# Editing a nanobody against a TrfB-related DNA-binding protein

The target was a TrfB-related DNA-binding protein from Burkholderia.

Target sequence: MTIREINGEATITDAEFKAATERQKTKLGPTSIAAAYSVVVNGERPADVARAMGVSRQLVHRAAKQVRALHLEDKAYPPDWVEARVVAPADMLDRFRDQVERMRRKAMKLIGSE

Starting nanobody, numbered sequentially along the chain: QVQLQESGGGLVQAGGSLRLSCTTSGLTGGPYLLSWFRQAPGEEREFVGAIFTYVDNADYADSVKGRFTISRDNAKNTFYLQMNSLKTEDTAVYYCAALNIRRGGETPLQRYWGQGTQVTVSS

Folding the sequences together gives this model.
Amino acid sequence: MTIREINGEATITDAEFKAATERQKTKLGPTSIAAAYSVVVNGERPADVARAMGVSRQLVHRAAKQVRALHLEDKAYPPDWVEARVVAPADMLDRFRDQVERMRRKAMKLIGSE
Amino acid sequence: QVQLQESGGGLVQAGGSLRLSCTTSGLTGGPYLLSWFRQAPGEEREFVGAIFTYVDNADYADSVKGRFTISRDNAKNTFYLQMNSLKTEDTAVYYCAALNIRRGGETPLQRYWGQGTQVTVSS
Repeated sequence: MTIREINGEATITDAEFKAATERQKTKLGPTSIAAAYSVVVNGERPADVARAMGVSRQLVHRAAKQVRALHLEDKAYPPDWVEARVVAPADMLDRFRDQVERMRRKAMKLIGSE
Repeated sequence: QVQLQESGGGLVQAGGSLRLSCTTSGLTGGPYLLSWFRQAPGEEREFVGAIFTYVDNADYADSVKGRFTISRDNAKNTFYLQMNSLKTEDTAVYYCAALNIRRGGETPLQRYWGQGTQVTVSS
């Protein structure tokens, strides 16, 4: 079996973005929400978004990170985890998915217990 | 072809109110960041406020918070700047702008500008 190079962070859908940002917890204003949308939905580079909008790269990066964390929480994952697309042998993916689910349950139980 | 046109500028006394309109055309699918800017003679263009097409809340510059309100009418392809409690320092050419944030990234991120409308606040 040959493991192929694993690709980077996945984009989210427009519907997932709306769900993540409609919760009253976020304090992001329209400029920050637009910057986050450009990165997490459209896959634009933070540097390009910052240039187009006349804002810092840090603002764009933070906005994108906050929306990704909210999105992961919507799916009952730890907010610091990463969603990615992977192509690999099916049996390898099956074992990996089982391991990920065990880790998710353990992590989410700790968050609930404090 | 994206076009924006401002209207509603004019002369108003300090303490008065004025409503600017920005009519848009050629904005196809996907969300836009819709903004107001202003420029006084000899000064750089200054951010006034913005809205994102999916949400109703707005960002405002500190100098206008509590006095200016942005709103939109999607049926008319128009967004507005309601300016209350106007001060002489609000005198400027006001511009509307749209930043194209298309789903799928088919066009480059690009800001489109209107031609500007003069607002003059007299004491």

All structures and binding effects here were computed rather than measured, so these predictions may be mistaken.

## Trial 1: Y32L+G104R

Y32L+G104R left predicted affinity essentially unchanged. Binder position 32, in CDR1, made no steady target contact as tyrosine or leucine. Position 104, in CDR3, only grazed target N42 before and after, so neither edit had much to disturb. The starting design remained the current lead.

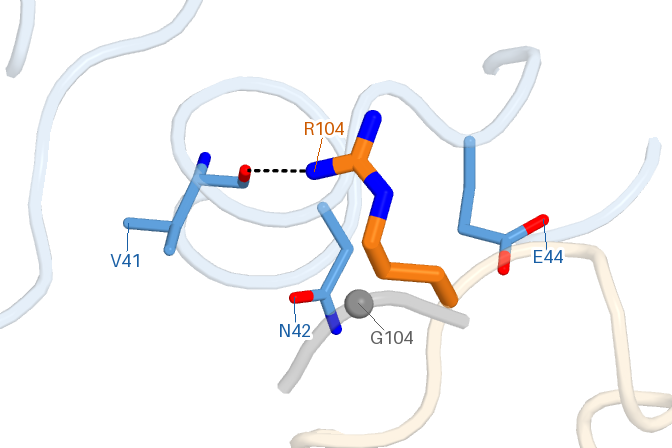
G104R near target V41, N42 and E44, with the old side chain gray, the new one orange and target residues blue. Dashes in these pictures mark polar contacts in a single prediction; a bond that most other predictions lack is treated as absent in the text.

## Trial 2: L33Q+L109D

With L33Q+L109D, predicted affinity decreased sharply. Binder L33 had rested against target P30, T31 and A34, and CDR3 residue L109 against target V49 and A52. The variant had no reliable modelled pose. Polar side chains probably suited these largely nonpolar patches poorly, though either edit could have been responsible.

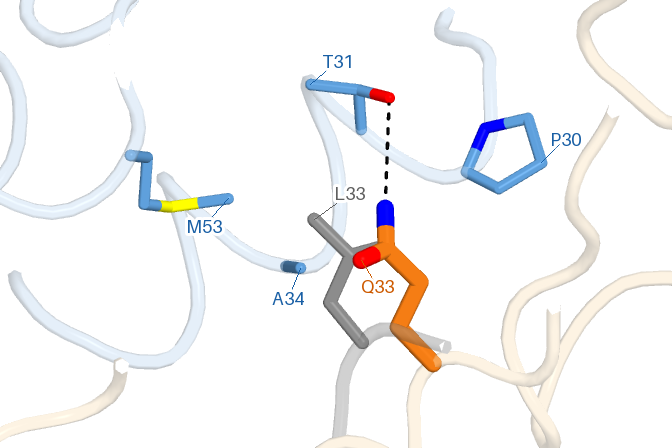
L33Q beside target P30, T31, A34 and M53.

## Trial 3: Y54Q+G104V

Y54Q+G104V was predicted to be harmful. In CDR2, Y54 had hydrogen-bonded to target D14 and lain against D14, K18 and Y37. Glutamine kept the bond and the Y37 contact but lost the other packing, suggesting that the ring's broad surface mattered. Binder V104 reached target G43, while binder D59 lost its hydrogen bonds to target T31.

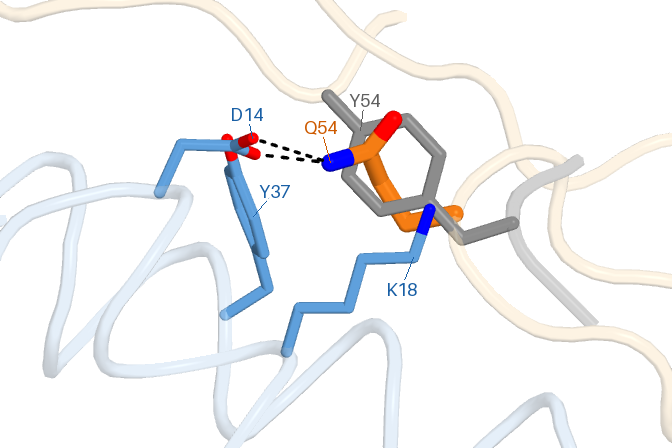
Y54Q with target D14, K18 and Y37.

## Trial 4: L33E+R103K

Predicted affinity decreased with L33E+R103K, and the binder could not be placed with confidence. Its R103 had only brushed target D14, Y37 and N42, and lysine preserved the charge. The likelier cause was a carboxylate, which is costly to bury, replacing leucine beside target P30 and A34.

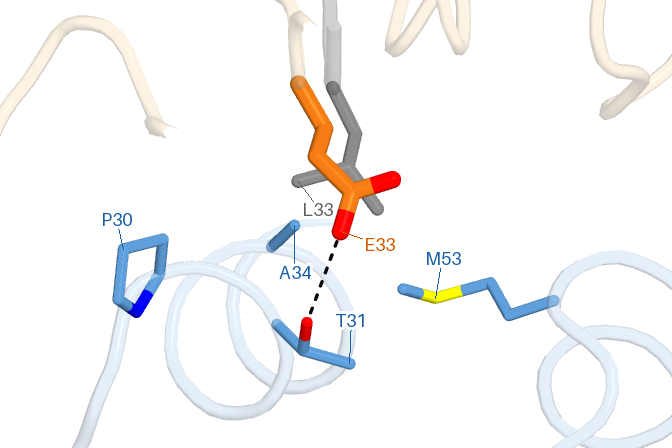
L33E next to target P30, T31, A34 and M53.

## Trial 5: L33R+R103L

L33R+R103L was predicted to be very harmful. No dependable pose emerged. Both charges had now fared badly at binder position 33, consistent with a preference for hydrophobic surface against target P30 and A34, although removing the charge of binder R103 may also have contributed.

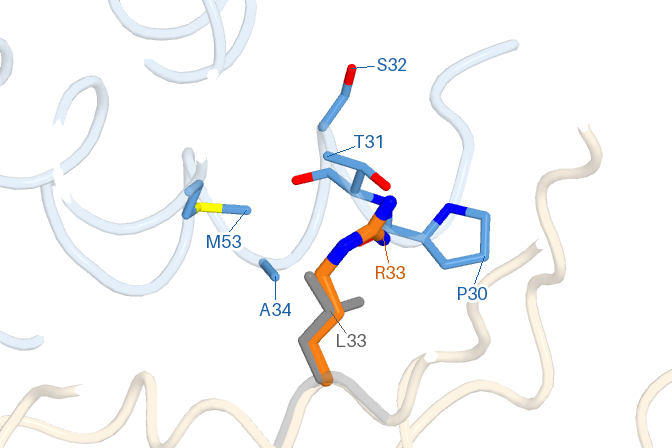
L33R, laid onto the earlier design's pose, near target P30, T31, S32, A34 and M53.

## Trial 6: L33I+I101T

L33I+I101T brought a large decrease in predicted affinity and left the pose uncertain. Binder I101, in CDR3, had covered target A34, Y37 and S38, and threonine offered less nonpolar surface. Isoleucine kept position 33 hydrophobic, but its branch near the backbone may have fitted poorly.

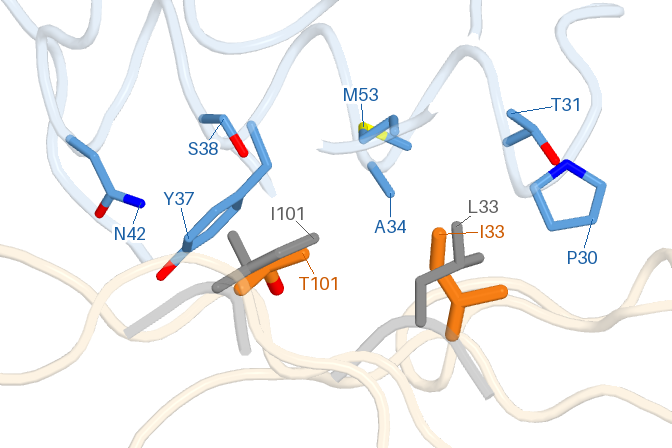
L33I+I101T among target P30, T31, A34, Y37, S38, N42 and M53.

## Trial 7: P31E+L33I+I51F+F52Y

For P31E+L33I+I51F+F52Y, predicted affinity fell steeply. Binder P31 had touched target Y37, while I51 scarcely reached target P30. Binder F52 had nestled among target P30, I33, A34 and Y37, where an added hydroxyl might lack a partner. Without a trustworthy pose, no single edit could be blamed.

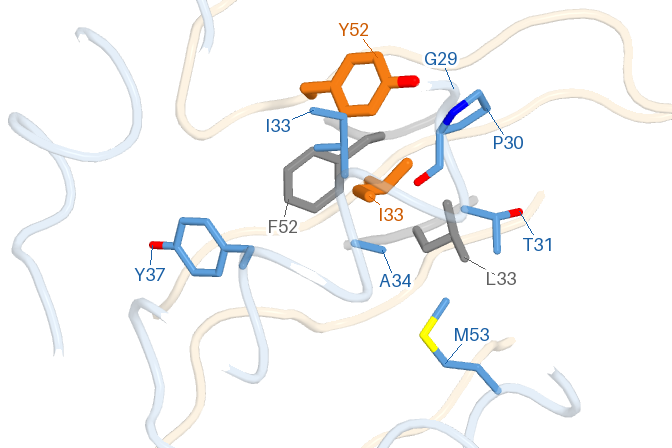
F52Y and L33I near target G29, P30, T31, I33, A34, Y37 and M53.

## Trial 8: L99Q+R103F+G104Y+L109E

The CDR3 edits L99Q+R103F+G104Y+L109E were predicted to be harmful. Binder position 99 lost target M53, position 109 kept target A52 but lost V49, and L33 lost target T31. Y104 found no steady partner.

There were gains too: binder F103 lay against target N42 and bonded to it through its backbone, and binder R102 formed a salt bridge with target D14 and a hydrogen bond to Y37. These apparently did not offset the lost nonpolar contacts.

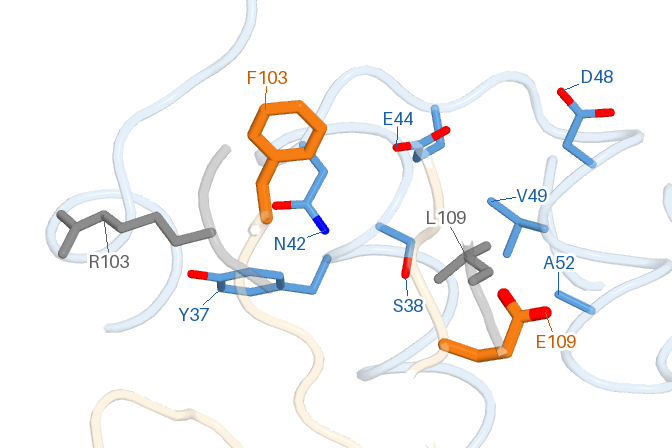
R103F and L109E with target Y37, S38, N42, E44, D48, V49 and A52.

## Trial 9: P31I+Y54H+D59L+G104S

Predicted affinity decreased greatly under P31I+Y54H+D59L+G104S, with no credible pose. In CDR2, D59 had touched target G29 and P30 and hydrogen-bonded to T31, which a leucine side chain cannot do. Histidine also shrank the ring facing target D14 and K18. Either loss could have mattered, as could freeing the backbone at binder P31.

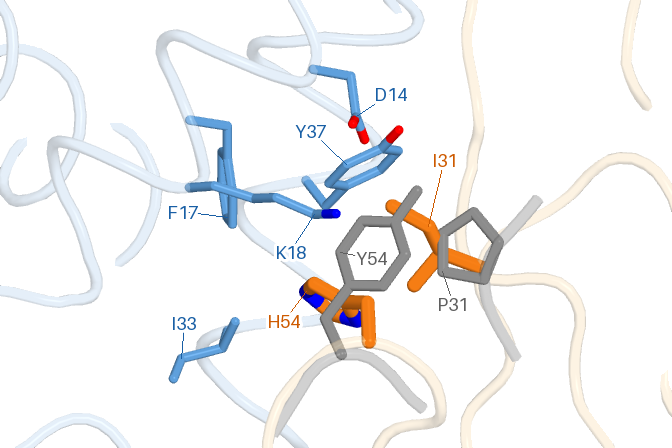
Y54H and P31I, laid onto the earlier design's pose, near target D14, F17, K18, I33 and Y37.

## Trial 10: F52Y+Y54R

F52Y+Y54R decreased predicted affinity. Both edits altered binder rings that had touched target Y37, and the new pose was unresolved. Arginine might in principle have paired with target D14, but it would also have approached the positive K18. The hydroxyl at binder position 52 was again a suspect.

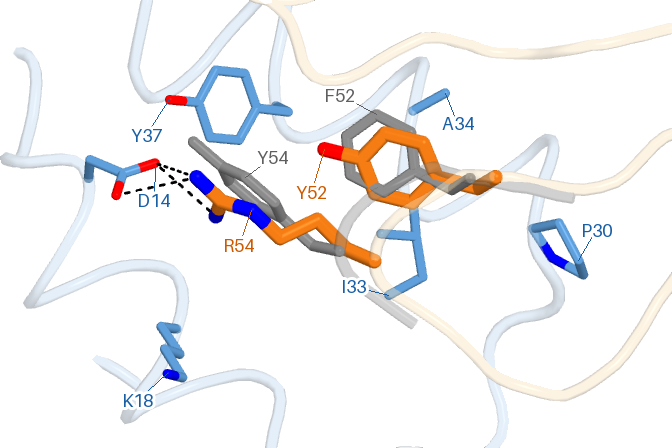
F52Y+Y54R facing target D14, K18, P30, I33, A34 and Y37.

## Trial 11: P31F+N57I+D59Y+G104H

The combination P31F+N57I+D59Y+G104H was predicted to be harmful. Binder N57 had only skimmed target L28, G29 and P30. Rings replacing binder P31 and D59 may have crowded target Y37 and T31, respectively, but the placement was too uncertain to tell. The starting design was still the current lead.

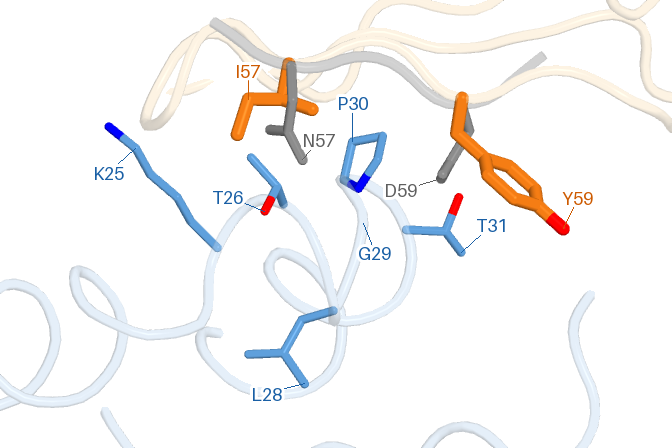
D59Y and N57I near target K25, T26, L28, G29, P30 and T31.

## Trial 12: L33Y+G104R

With L33Y+G104R, predicted affinity increased. Binder Y33 kept leucine's contacts with target P30, T31 and A34, extended to M53 and added a hydrogen bond to T31. Tyrosine could apparently cover the nonpolar patch while satisfying a polar neighbour.

Binder R104 had no steady contact and had been part of the neutral first trial, so L33Y was the probable source of the gain. Both edits were carried into the current lead.

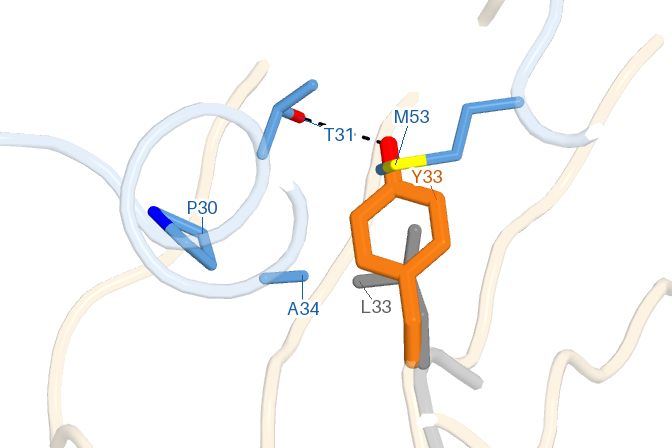
L33Y against target P30, T31, A34 and M53.

## Trial 13: V55E+N57I+A58T+R111M

V55E+N57I+A58T+R111M was predicted to be helpful. In CDR2, V55 had touched target P30 and I33. Glutamate instead lay along target E22 and R23 and hydrogen-bonded to the backbone of R23 and Q24. Binder I57 took up contact with target G29, P30 and I33, while T58, like alanine, hardly met P30. In CDR3, M111 gave up arginine's packing and backbone bond with target M53 and merely grazed A52.

Elsewhere, binder A50 gained target P30, F52 gained target F17, and R102 bonded to target Y37. Binder Y54 lost target F17 and Y37, and D59 lost target G29. Positions 55 and 57 plausibly worked together, one reaching a polar loop as the other covered the vacated nonpolar surface, but no edit was isolated. All four entered the current lead.

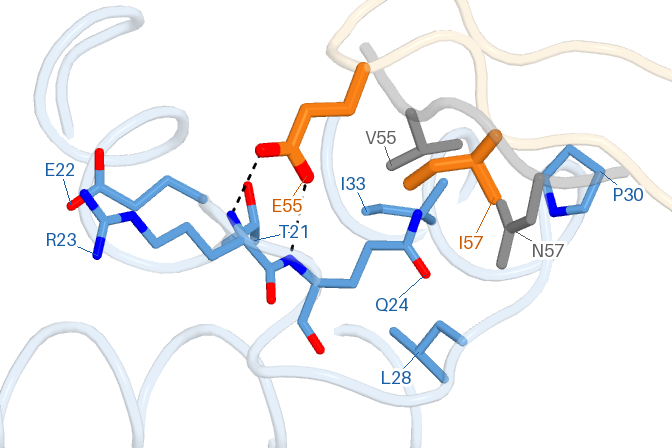
N57I and V55E with target T21, E22, R23, Q24, L28, P30 and I33.

## Trial 14: Y33S+I101V

Y33S+I101V caused a large drop in predicted affinity, and no convincing pose remained. Serine kept a hydroxyl but lacked the ring that had spanned target P30, A34 and M53. Valine shortened binder I101, which in the current lead touched target Y37 and made a backbone bond to N42. Both edits probably left gaps.

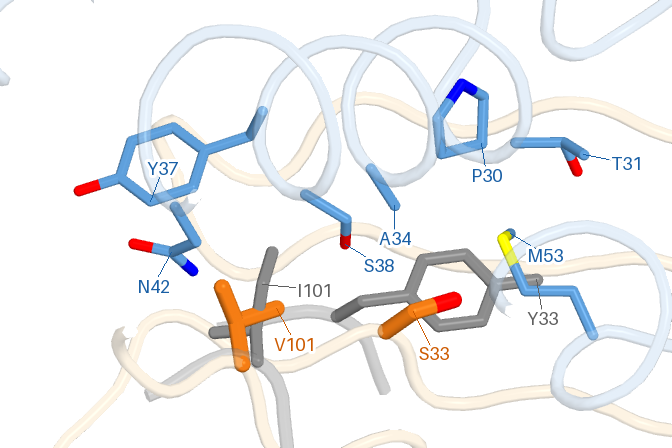
I101V and Y33S among target P30, T31, A34, Y37, S38, N42 and M53.

## Trial 15: A50M+E55W+L99Y+L109Y

A50M+E55W+L99Y+L109Y was predicted to be severely harmful. Every edit enlarged a contacting binder residue: A50 at target P30, E55 at the E22–Q24 loop, L99 at M53, and L109 at E44, V49 and A52. Crowding and loss of the glutamate's hydrogen bonds were plausible causes, though there was no firm pose to check.

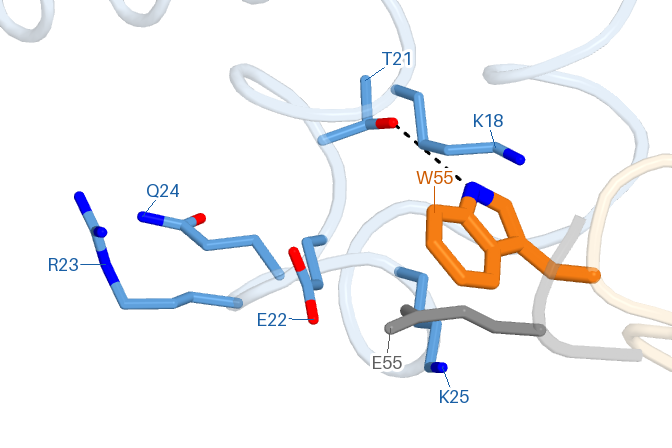
E55W beside target K18, T21, E22, R23, Q24 and K25.

## Trial 16: Y54N+L109E

After Y54N+L109E, predicted affinity decreased markedly and the binder's position was in doubt. Asparagine was probably too short to replace tyrosine against target D14 and K18. Glutamate at binder position 109 put a charge beside nonpolar target V49 and acidic E44, where it may have been repelled.

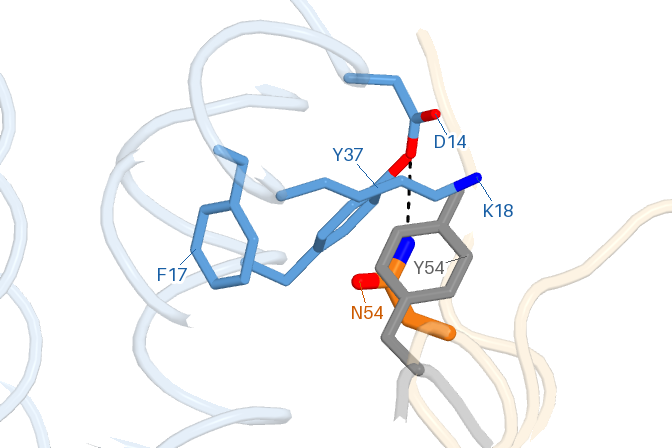
Y54N near target D14, F17, K18 and Y37.

## Trial 17: Y33W+I101T+L109N+Q110Y

Y33W+I101T+L109N+Q110Y was predicted to be strongly harmful. The binder adopted a different pose. Its W33 left target P30 and T31, touching A34, A52 and M53 and hydrogen-bonding to S38. Binder T101 touched target N42 instead of Y37, N109 retained only target E44, and Y110 lost glutamine's faint contact with target A52. The bulkier ring and weakened CDR3 packing may together have displaced the binder.

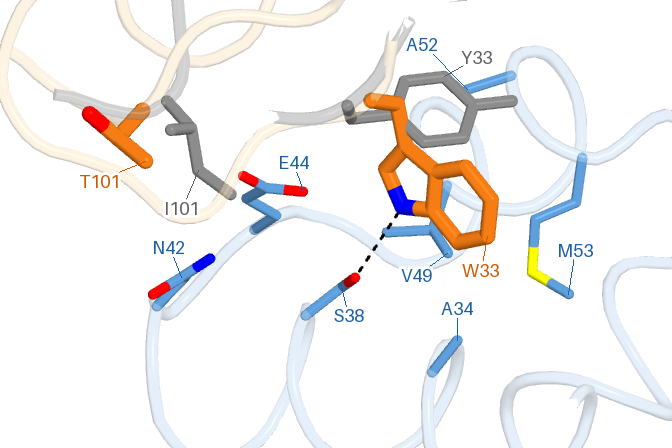
Y33W and I101T, with the old binder laid onto the new pose, near target A34, S38, N42, E44, V49, A52 and M53.

## The final design

The best design came from trial 13 and carried L33Y+V55E+N57I+A58T+G104R+R111M. Its predicted affinity was far above that of the start, and its modelled interface was moderately confident.

Final sequence: QVQLQESGGGLVQAGGSLRLSCTTSGLTGGPYYLSWFRQAPGEEREFVGAIFTYEDITDYADSVKGRFTISRDNAKNTFYLQMNSLKTEDTAVYYCAALNIRRRGETPLQMYWGQGTQVTVSS

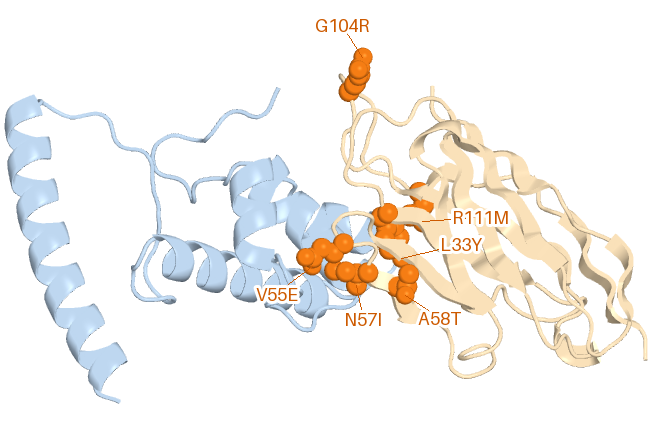
The final complex, with the target pale blue, the binder pale orange and side chains that differ from the start as orange spheres.

## What this target wants from a binder

The predictions favored hydrophobic cover for target P30, I33, A34 and Y37, supplied by binder Y33, F52, I57 and I101, with help from P31, A50 and D59. Tyrosine suited position 33, combining a ring with a bond to target T31. Leucines at binder positions 99 and 109 covered target M53, V49 and A52.

Around this core, the favored design had polar partners: binder Y54 for target D14, E55 for the R23–Q24 backbone, and R102 and R103 for salt bridges with D14 and E44, respectively. Binder positions 32 and 104 appeared to contribute little.

The predictions disfavored variants with charged or small polar residues at binder positions 33 and 109, smaller residues at 101, replacements for F52 or Y54, or added bulk at several contact sites at once. Because the edits always came in groups, each single-position preference remained an inference.